Side-chain swaps in a minibinder against ribonuclease VapC

This site on the bacterial ribonuclease VapC poses a problem of mixed chemistry. Its helices present a nonpolar patch bordered by acidic and basic side chains, and a binder must cover that patch without leaving the surrounding polar groups short of partners. Every structure here is modelled, and every effect on binding comes from calculation rather than experiment.

Target sequence: MTFFVDANVIVYSVTDCVQQEACARLLEAIAKGADGRTSASALEEVWHLERNGRLGGQTGVAEGAHRMLTPLVPVTDEAFALALTVEAPRLGASDRIHVGTCLAHGIGTIVTADKGFDHVRGLRRVDPGNARAIRRLVGSG

Starting binder, 81 residues: GKQDIINLALAMAEGGNKILDELEKIKGKKKVKAARRALQFVVAELIAIVRKSKQPDMDILRKEAIEFFKGDFKLILAMLD

The two are predicted to dock like this:
């Protein structure tokens, strides 16, 4: 089963936070073959934080995430058009582009700590801290 | 095969963590905790590199994995000042 990995999973995996262990374990499961995907727009968020010193001085995070999560899901014209139609008041433009990207490629699940993705039509949010839901995602591969 | 090289990556990670255990006694828990997070990430990255590699020669892939780990572990240790 293909699922979309939000930028915050990558960021949390390398920061001092309560979600760190769960996000790191998910990335390891993907490295071992679980079908987690992301997009250039999500990696841009990671890279922007890295370049601005917001990842504690760690380098190579965006590059390594690309290696783990390749092939990327293309952010196409259709993905952008769908993003404009997203009815999710707590999501900003970049998050709506993640939704549109998922919808355009038939990806029905996003792994993210951001509850703003709850109740998005056509997309199920799985919290990275939900060990049971994560096991079902990584074990279905 | 590739699984043997992935097992090597995990063994190198275990060795890296043992080095960090010793450095924790000197550098303190907070600084070493950041290094452990970085090591976790590097190990996942290395596993992905090995699994997705198109290199047909396993001796070459094994050498590349070792050099990748050594290079990145040096950077992790540099985080500790």
């Amino acid at each position: 089963m293909t699922f979309f990995v939000d930028a915050n999973v990558i960021v949390y995996s390398v920061t001092d936070c309560v979600q760190q262990e769960a996000c790191a374990r998910l990335l390891e499961a993907i490295a071992k073959g679980a079908d987690g995907r992301t997009s250039a727009s999500a990696l841009e968020e990671v890279w922007h934080l890295e370049r601005n010193g917001r990842l504690g001085g760690q380098t190579g995070v965006a590059e390594g995430a690309h290696r783990m999560l390749t092939p990327l899901v293309p952010v196409t014209d259709e993905a952008f058009a769908l993003a404009l139609t997203v009815e999710a008041p707590r999501l900003g433009a970049s998050d709506r582009i993640h939704v549109g990207t998922c919808l355009a490629h038939g990806i029905g699940t996003i792994v993210t700590a951001d509850k703003g993705f709850d109740h998005v039509r056509g997309l199920r949010r799985v919290d990275p801290g939900n060990a049971r839901a994560i096991r079902r995602l990584v074990g279905s591969g | 095969g590739k699984q043997d090289i992935i097992n090597l990556a995990l063994a190198m990670a275990e060795g890296g963590n043992k080095i960090l255990d010793e450095l924790e006694k000197i550098k303190g828990k907070k600084k070493v905790k950041a290094a452990r997070r970085a090591l976790q990430f590097v190990v996942a990255e290395l596993i992905a590199i090995v699994r997705k590699s198109k290199q047909p020669d396993m001796d070459i892939l094994r050498k590349e994995a070792i050099e990748f780990f050594k290079g990145d572990f040096k950077l992790i240790l540099a985080m500790l000042d």

The binder meets the site mainly through its second helix, from R37 to K52. Each trial alters the incumbent, the best design so far, and is judged against it. All swaps are in the binder, and they carry forward only where stated.

Trial 1. Q to F at position 40 comes out far behind in the prediction. The glutamine, on helix 2, hydrogen-bonds to target Q20 and E21 and rests against A24, whereas the variant has no reliable placement. A phenyl ring cannot replace those bonds, which may explain the loss.

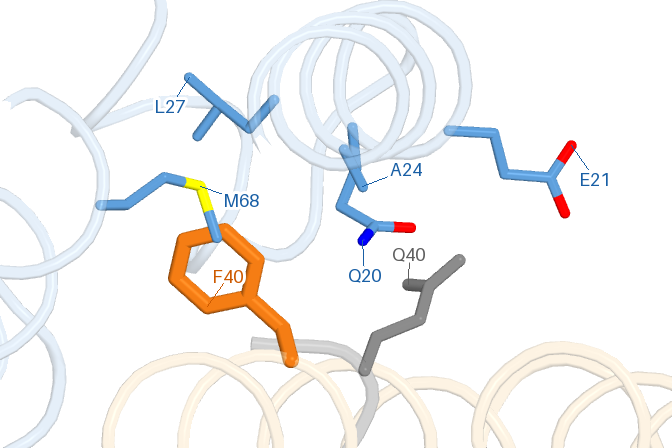
Q to F at position 40, with the old side chain in gray, the new one in orange, and target Q20, E21, A24, L27 and M68 in blue. Each close-up shows one of several predicted models, with close polar atoms joined by dashes; the text counts only contacts that most of the models share.

Trial 2. I to L at position 47 is predicted to destabilize the complex severely. This helix 2 isoleucine lies against target A31 and K32, and with leucine the binding geometry becomes uncertain. The two are isomers, so the position of the branch presumably matters more than overall hydrophobicity.

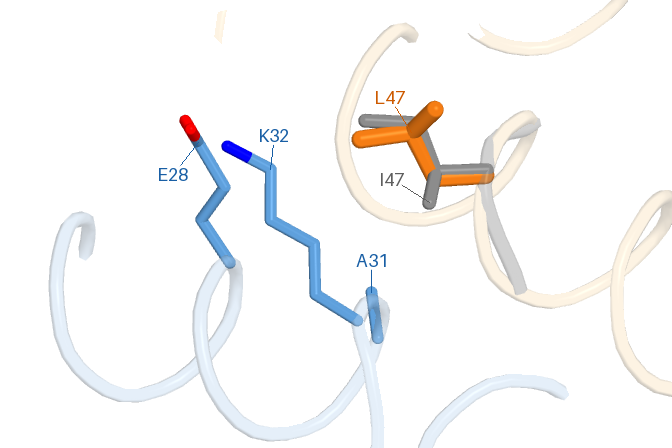
I to L at position 47, overlaid on the incumbent's pose beside target E28, A31 and K32.

Trial 3. With Q to Y at position 40, predicted affinity is much lower. No dependable arrangement replaces the glutamine's bonds to target Q20 and E21. Tyrosine can hydrogen-bond, but its rigid ring may hold the hydroxyl poorly for this polar edge.

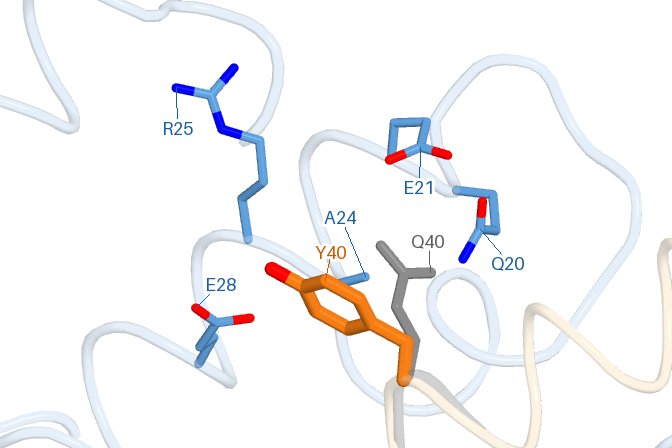
Q to Y at position 40, laid onto the incumbent's pose near target Q20, E21 and A24.

Trial 4. R to S at position 37 and K to I at position 52 together come out behind in the prediction. Binder R37 spans target V14, T15, D16 and Q20, while serine reaches only Q20, with a hydrogen bond. Farther along helix 2, isoleucine touches target R67 and T70 but cannot make the lysine's bonds to the backbone of R67, M68 and T70. Binder K33 gains a salt bridge to target D16, apparently too little compensation, and either swap could be responsible.

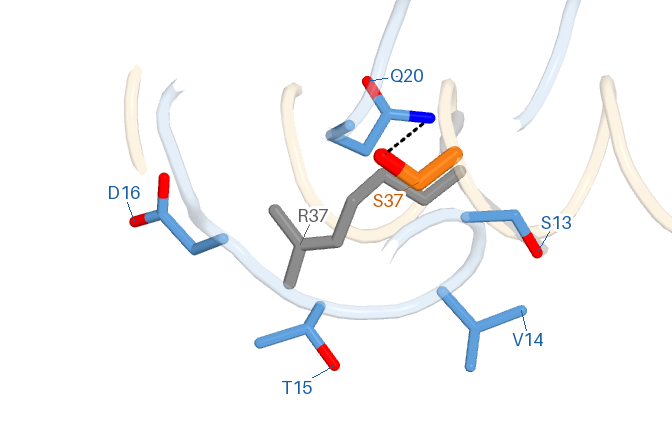
R to S at position 37, with target S13, V14, T15, D16 and Q20.

Trial 5. A to Y at position 48 with R to T at position 51 sharply lowers predicted affinity. On helix 2, A48 sits against target A31 and M68, and R51 bonds to the backbone of target I30 and A31. The variant cannot be placed with confidence. Crowding by the ring and threonine's short reach are both plausible causes.

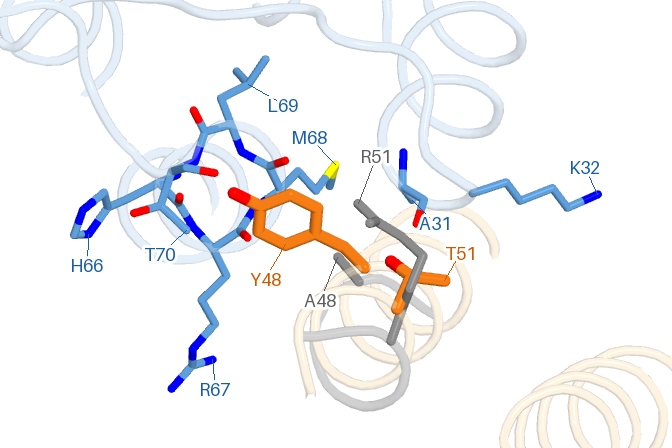
A to Y at position 48 and R to T at position 51, overlaid on the incumbent's pose near target A31, K32, R67 and M68.

Trial 6. R to P at position 51 falls far behind in the prediction. Arginine bonds to the target backbone and leans on target K32 and G33, but the variant settles into no clear binding mode. Proline lacks both the guanidinium and a backbone NH, so it may remove those bonds and distort helix 2 as well.

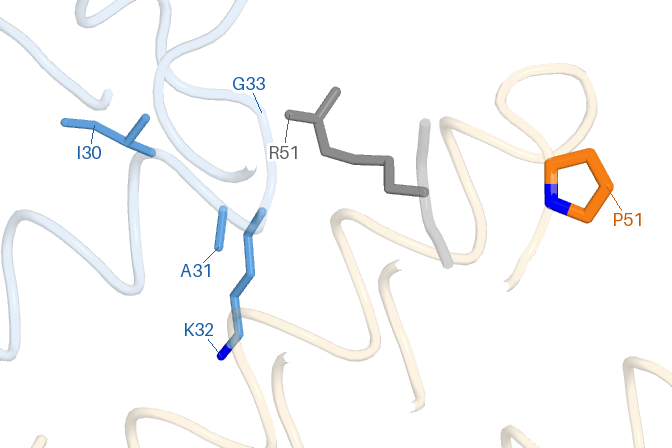
R to P at position 51, set on the incumbent's pose beside target I30, A31, K32 and G33.

Trial 7. F to I at position 41 plus R to K at position 51 is predicted to destabilize the complex greatly. Binder F41, on helix 2, covers the nonpolar patch of target V14, L27, V61, G64, A65 and M68. The variant's contacts are unresolved. Isoleucine may fill the patch less well, and lysine may not reproduce arginine's backbone bonds, but their effects cannot be separated.

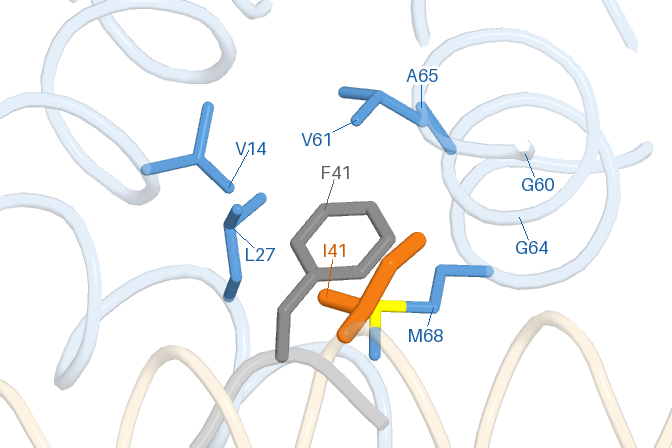
F to I at position 41, among target V14, L27, V61, G64, A65 and M68.

Trial 8. For F to Y at position 41, predicted affinity is far lower. The phenylalanine's broad packing gives way to an ill-defined complex. Only a hydroxyl is added, suggesting that the patch around target V14 and L27 has no room or no polar partner for it.

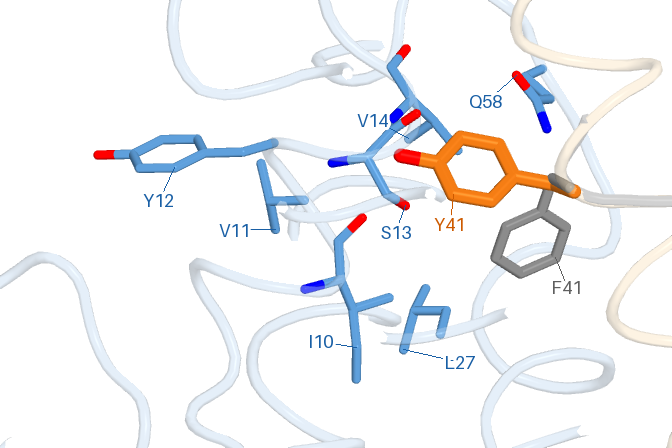
F to Y at position 41, superposed on the incumbent's pose near target I10, V14, L27 and Q58.

Trial 9. E to D at position 45 comes out a long way behind in the prediction. This helix 2 glutamate lies against target G64 and forms a salt bridge with R67, and the variant yields no trustworthy fit. Aspartate keeps the charge but is a methylene shorter, so reach probably matters.

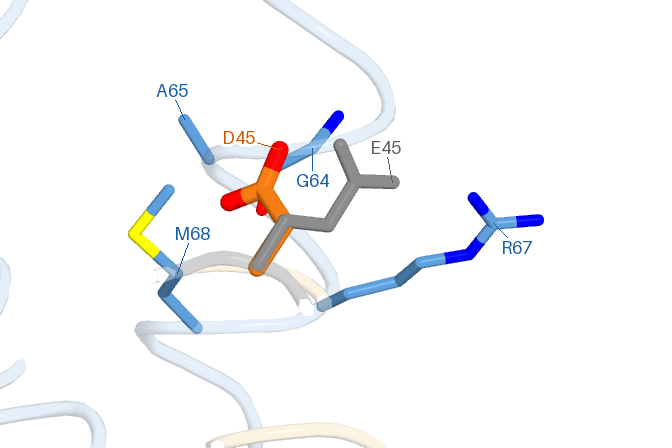
E to D at position 45, overlaid on the incumbent's pose with target G64, A65, R67 and M68.

Trial 10. F to S at position 41 is predicted to destabilize the complex strongly. Without the ring that bridges target V14, L27 and M68, the binder's placement is uncertain. Small, polar serine would leave most of the patch uncovered, consistent with F41 serving as a hydrophobic anchor.

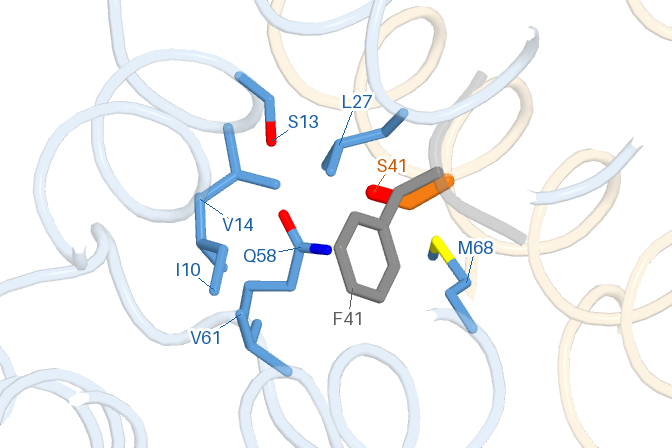
F to S at position 41, laid onto the incumbent's pose near target V14, L27, V61 and M68.

Trial 11. A to F at position 48 and R to Y at position 51 give much lower predicted affinity. Rings replace both the methyl against target A31 and M68 and the guanidinium that bonds to the target backbone, and no convincing complex results. Excess bulk, lost hydrogen bonds or both could account for it.

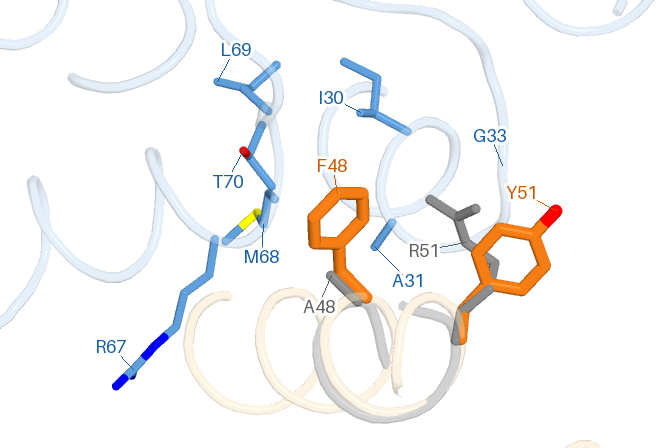
A to F at position 48 and R to Y at position 51, set on the incumbent's pose near target I30, A31, R67 and M68.

Trial 12. N to E at position 17 with D to K at position 59 lands far behind in the prediction. The original residues, on helices 1 and 3 respectively, make no lasting contact with the target, yet the variant has no reliable docking. The contacts do not explain this result.

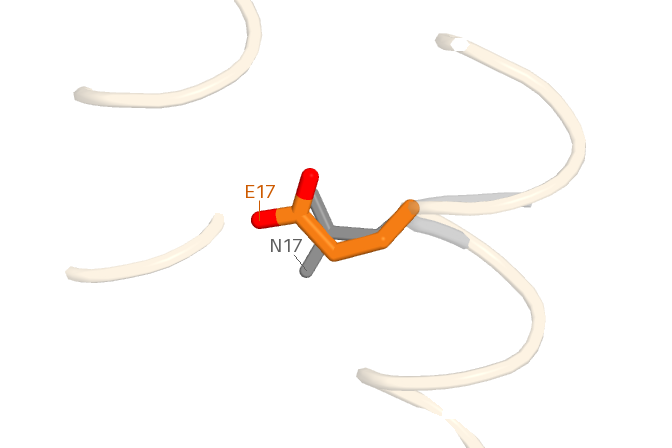
N to E at position 17, overlaid on the incumbent's pose, with no target residue near enough to draw.

Trial 13. G to P at position 28 comes out ahead in the prediction. Neither residue at this loop position steadily touches the target. Elsewhere, binder R37 gains a hydrogen bond to the backbone of target V14, and binder A38 meets target Q58. Proline restricts a backbone that glycine leaves flexible, so it may help position helix 2 indirectly. This variant becomes the incumbent.

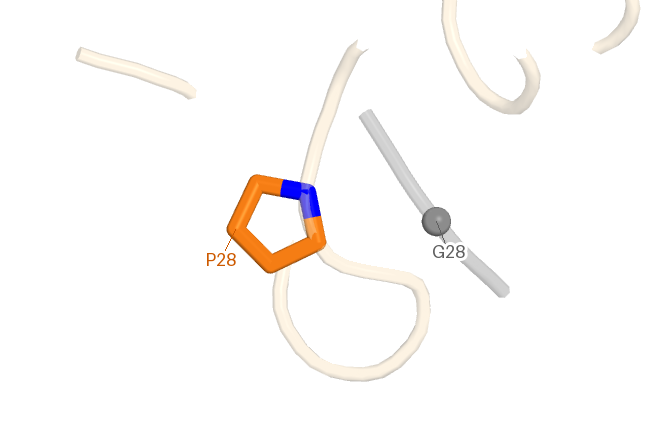
G to P at position 28, with no target residue close enough to show.

Trial 14. F to I at position 41 and M to Q at position 79 lower predicted affinity steeply. Binder F41 covers the nonpolar patch, while M79, on helix 3, only grazes target G56 and Q58. The variant's interface is undetermined. Losing the ring seems the likelier cause, given the single swaps at 41, though this pair cannot establish it.

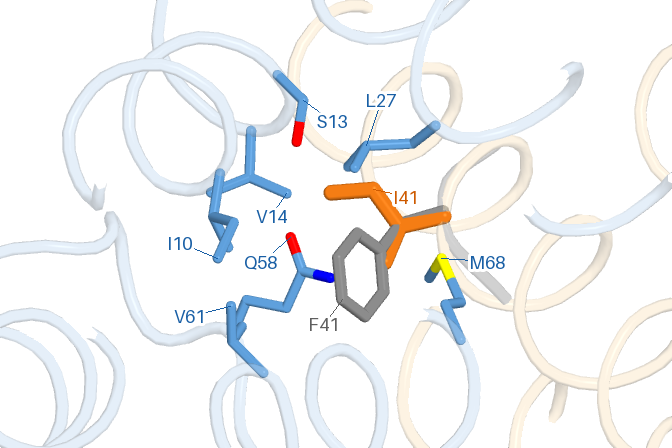
F to I at position 41, superposed on the incumbent's pose near target V14, L27, V61 and M68.

Trial 15. A to I at position 48 is predicted to destabilize the complex severely. Isoleucine keeps alanine's contacts with target A31 and M68 and adds R67, while binder M79 reaches target G57. However, binder K52 loses its bonds to the backbone of target R67 and M68, and binder R51 leaves target G33. The branched side chain seems to prop this end of the helix away, gaining packing at the expense of hydrogen bonds.

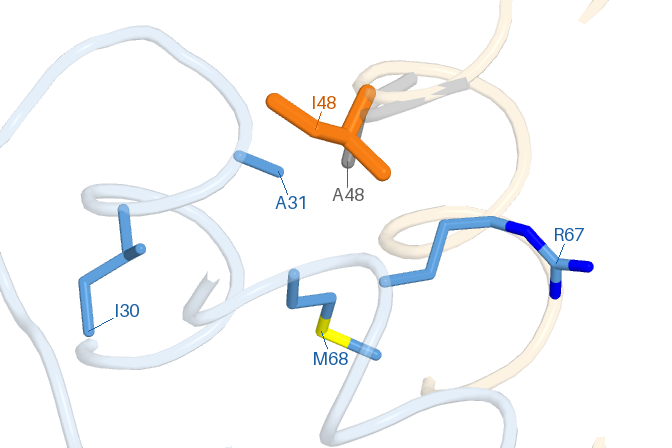
A to I at position 48, with target I30, A31, R67 and M68.

Trial 16. A to Q at position 48 comes out far behind in the prediction. Alanine fits closely against target A31 and M68, whereas glutamine leaves the binding mode unsettled. Since a flexible polar side chain suffers as a branched nonpolar one does, size is the probable constraint.

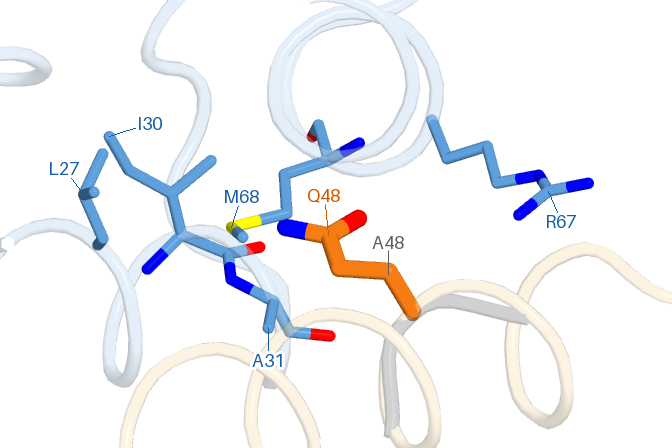
A to Q at position 48, laid onto the incumbent's pose near target L27, A31, R67 and M68.

Trial 17. With Q to R at position 40 and V to T at position 43, predicted affinity is higher. In the incumbent, the glutamine bonds to target Q20 and touches A24. Arginine keeps target A24 and forms salt bridges with E21 and E28, despite the like charge of target R25 nearby. Position 43, also on helix 2, has no steady contact before or after. Binder M79 gains target G57, while binder A44 and I47 lose target M68 and K32, respectively. The new charge pairs plausibly drive the gain, but neither swap is tested alone. Both pass into the incumbent.

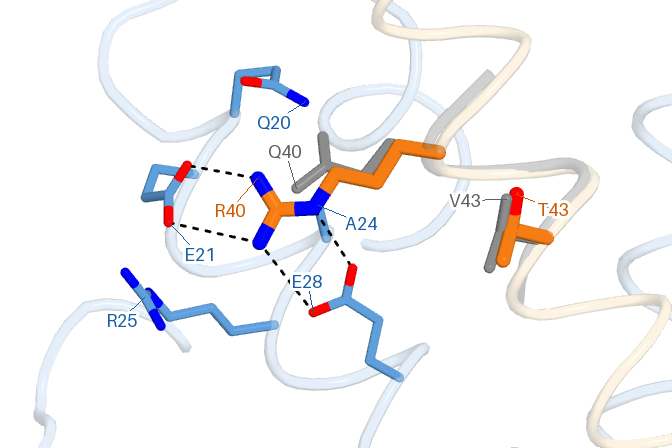
Q to R at position 40 and V to T at position 43, with target Q20, E21, A24, R25 and E28.

Trial 18. R to M at position 37 with L to T at position 75 leaves predicted affinity about the same. Methionine retains arginine's packing against target V14, T15, D16 and Q20, without the backbone bond to V14. On helix 3, position 75 only brushes target T59 either way. Binder K33 gains a salt bridge to target D16, binder I47 regains target K32, and binder M79 loses target G57. These changes may roughly cancel, and the incumbent stays.

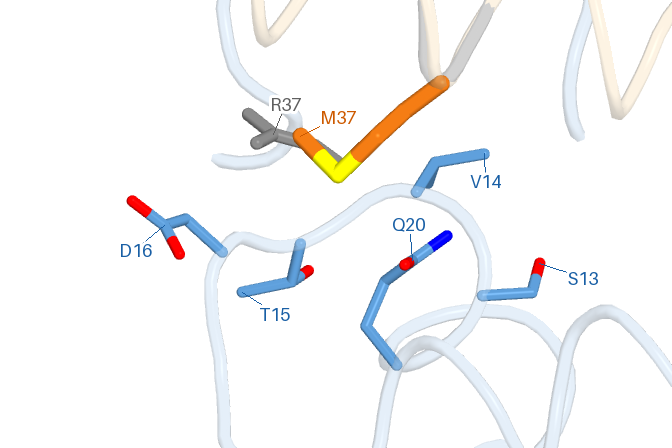
R to M at position 37, with target S13, V14, T15, D16 and Q20.

The best design overall comes from trial 17 and carries G to P at position 28, Q to R at position 40 and V to T at position 43. It comes out far ahead of the start in the prediction, with a confidently modelled interface.

Final sequence: GKQDIINLALAMAEGGNKILDELEKIKPKKKVKAARRALRFVTAELIAIVRKSKQPDMDILRKEAIEFFKGDFKLILAMLD

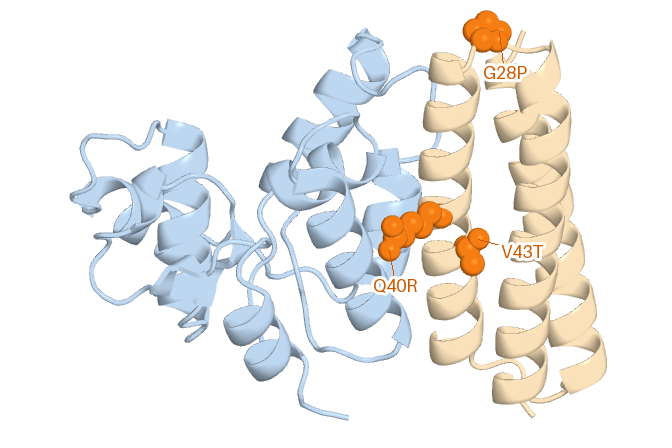
The whole final complex, with the target in pale blue, the binder in pale orange and side chains that differ from the start as orange spheres.

Against this target, the predictions favor a closely fitted helix with a nonpolar center. They prefer phenylalanine at binder position 41 over the patch around target V14, L27 and M68, alanine at 48 against target A31 and M68, and isoleucine rather than leucine at 47. Binder A38, A44, I49 and M79 add packing, and proline at loop position 28 helps without steady contact of its own.

Around that center, the predictions favor long, charged side chains. Binder E45 pairs with target R67, binder R51 and K52 hydrogen-bond to the target backbone, and binder R40, assessed only alongside T43, reaches target E21 and E28. Position 37 may need length more than charge, although the evidence comes only from paired swaps. The predictions argue against aromatic rings at 40, smaller or hydroxyl-bearing residues at 41, a shorter acid at 45, added bulk at 48 and proline at 51.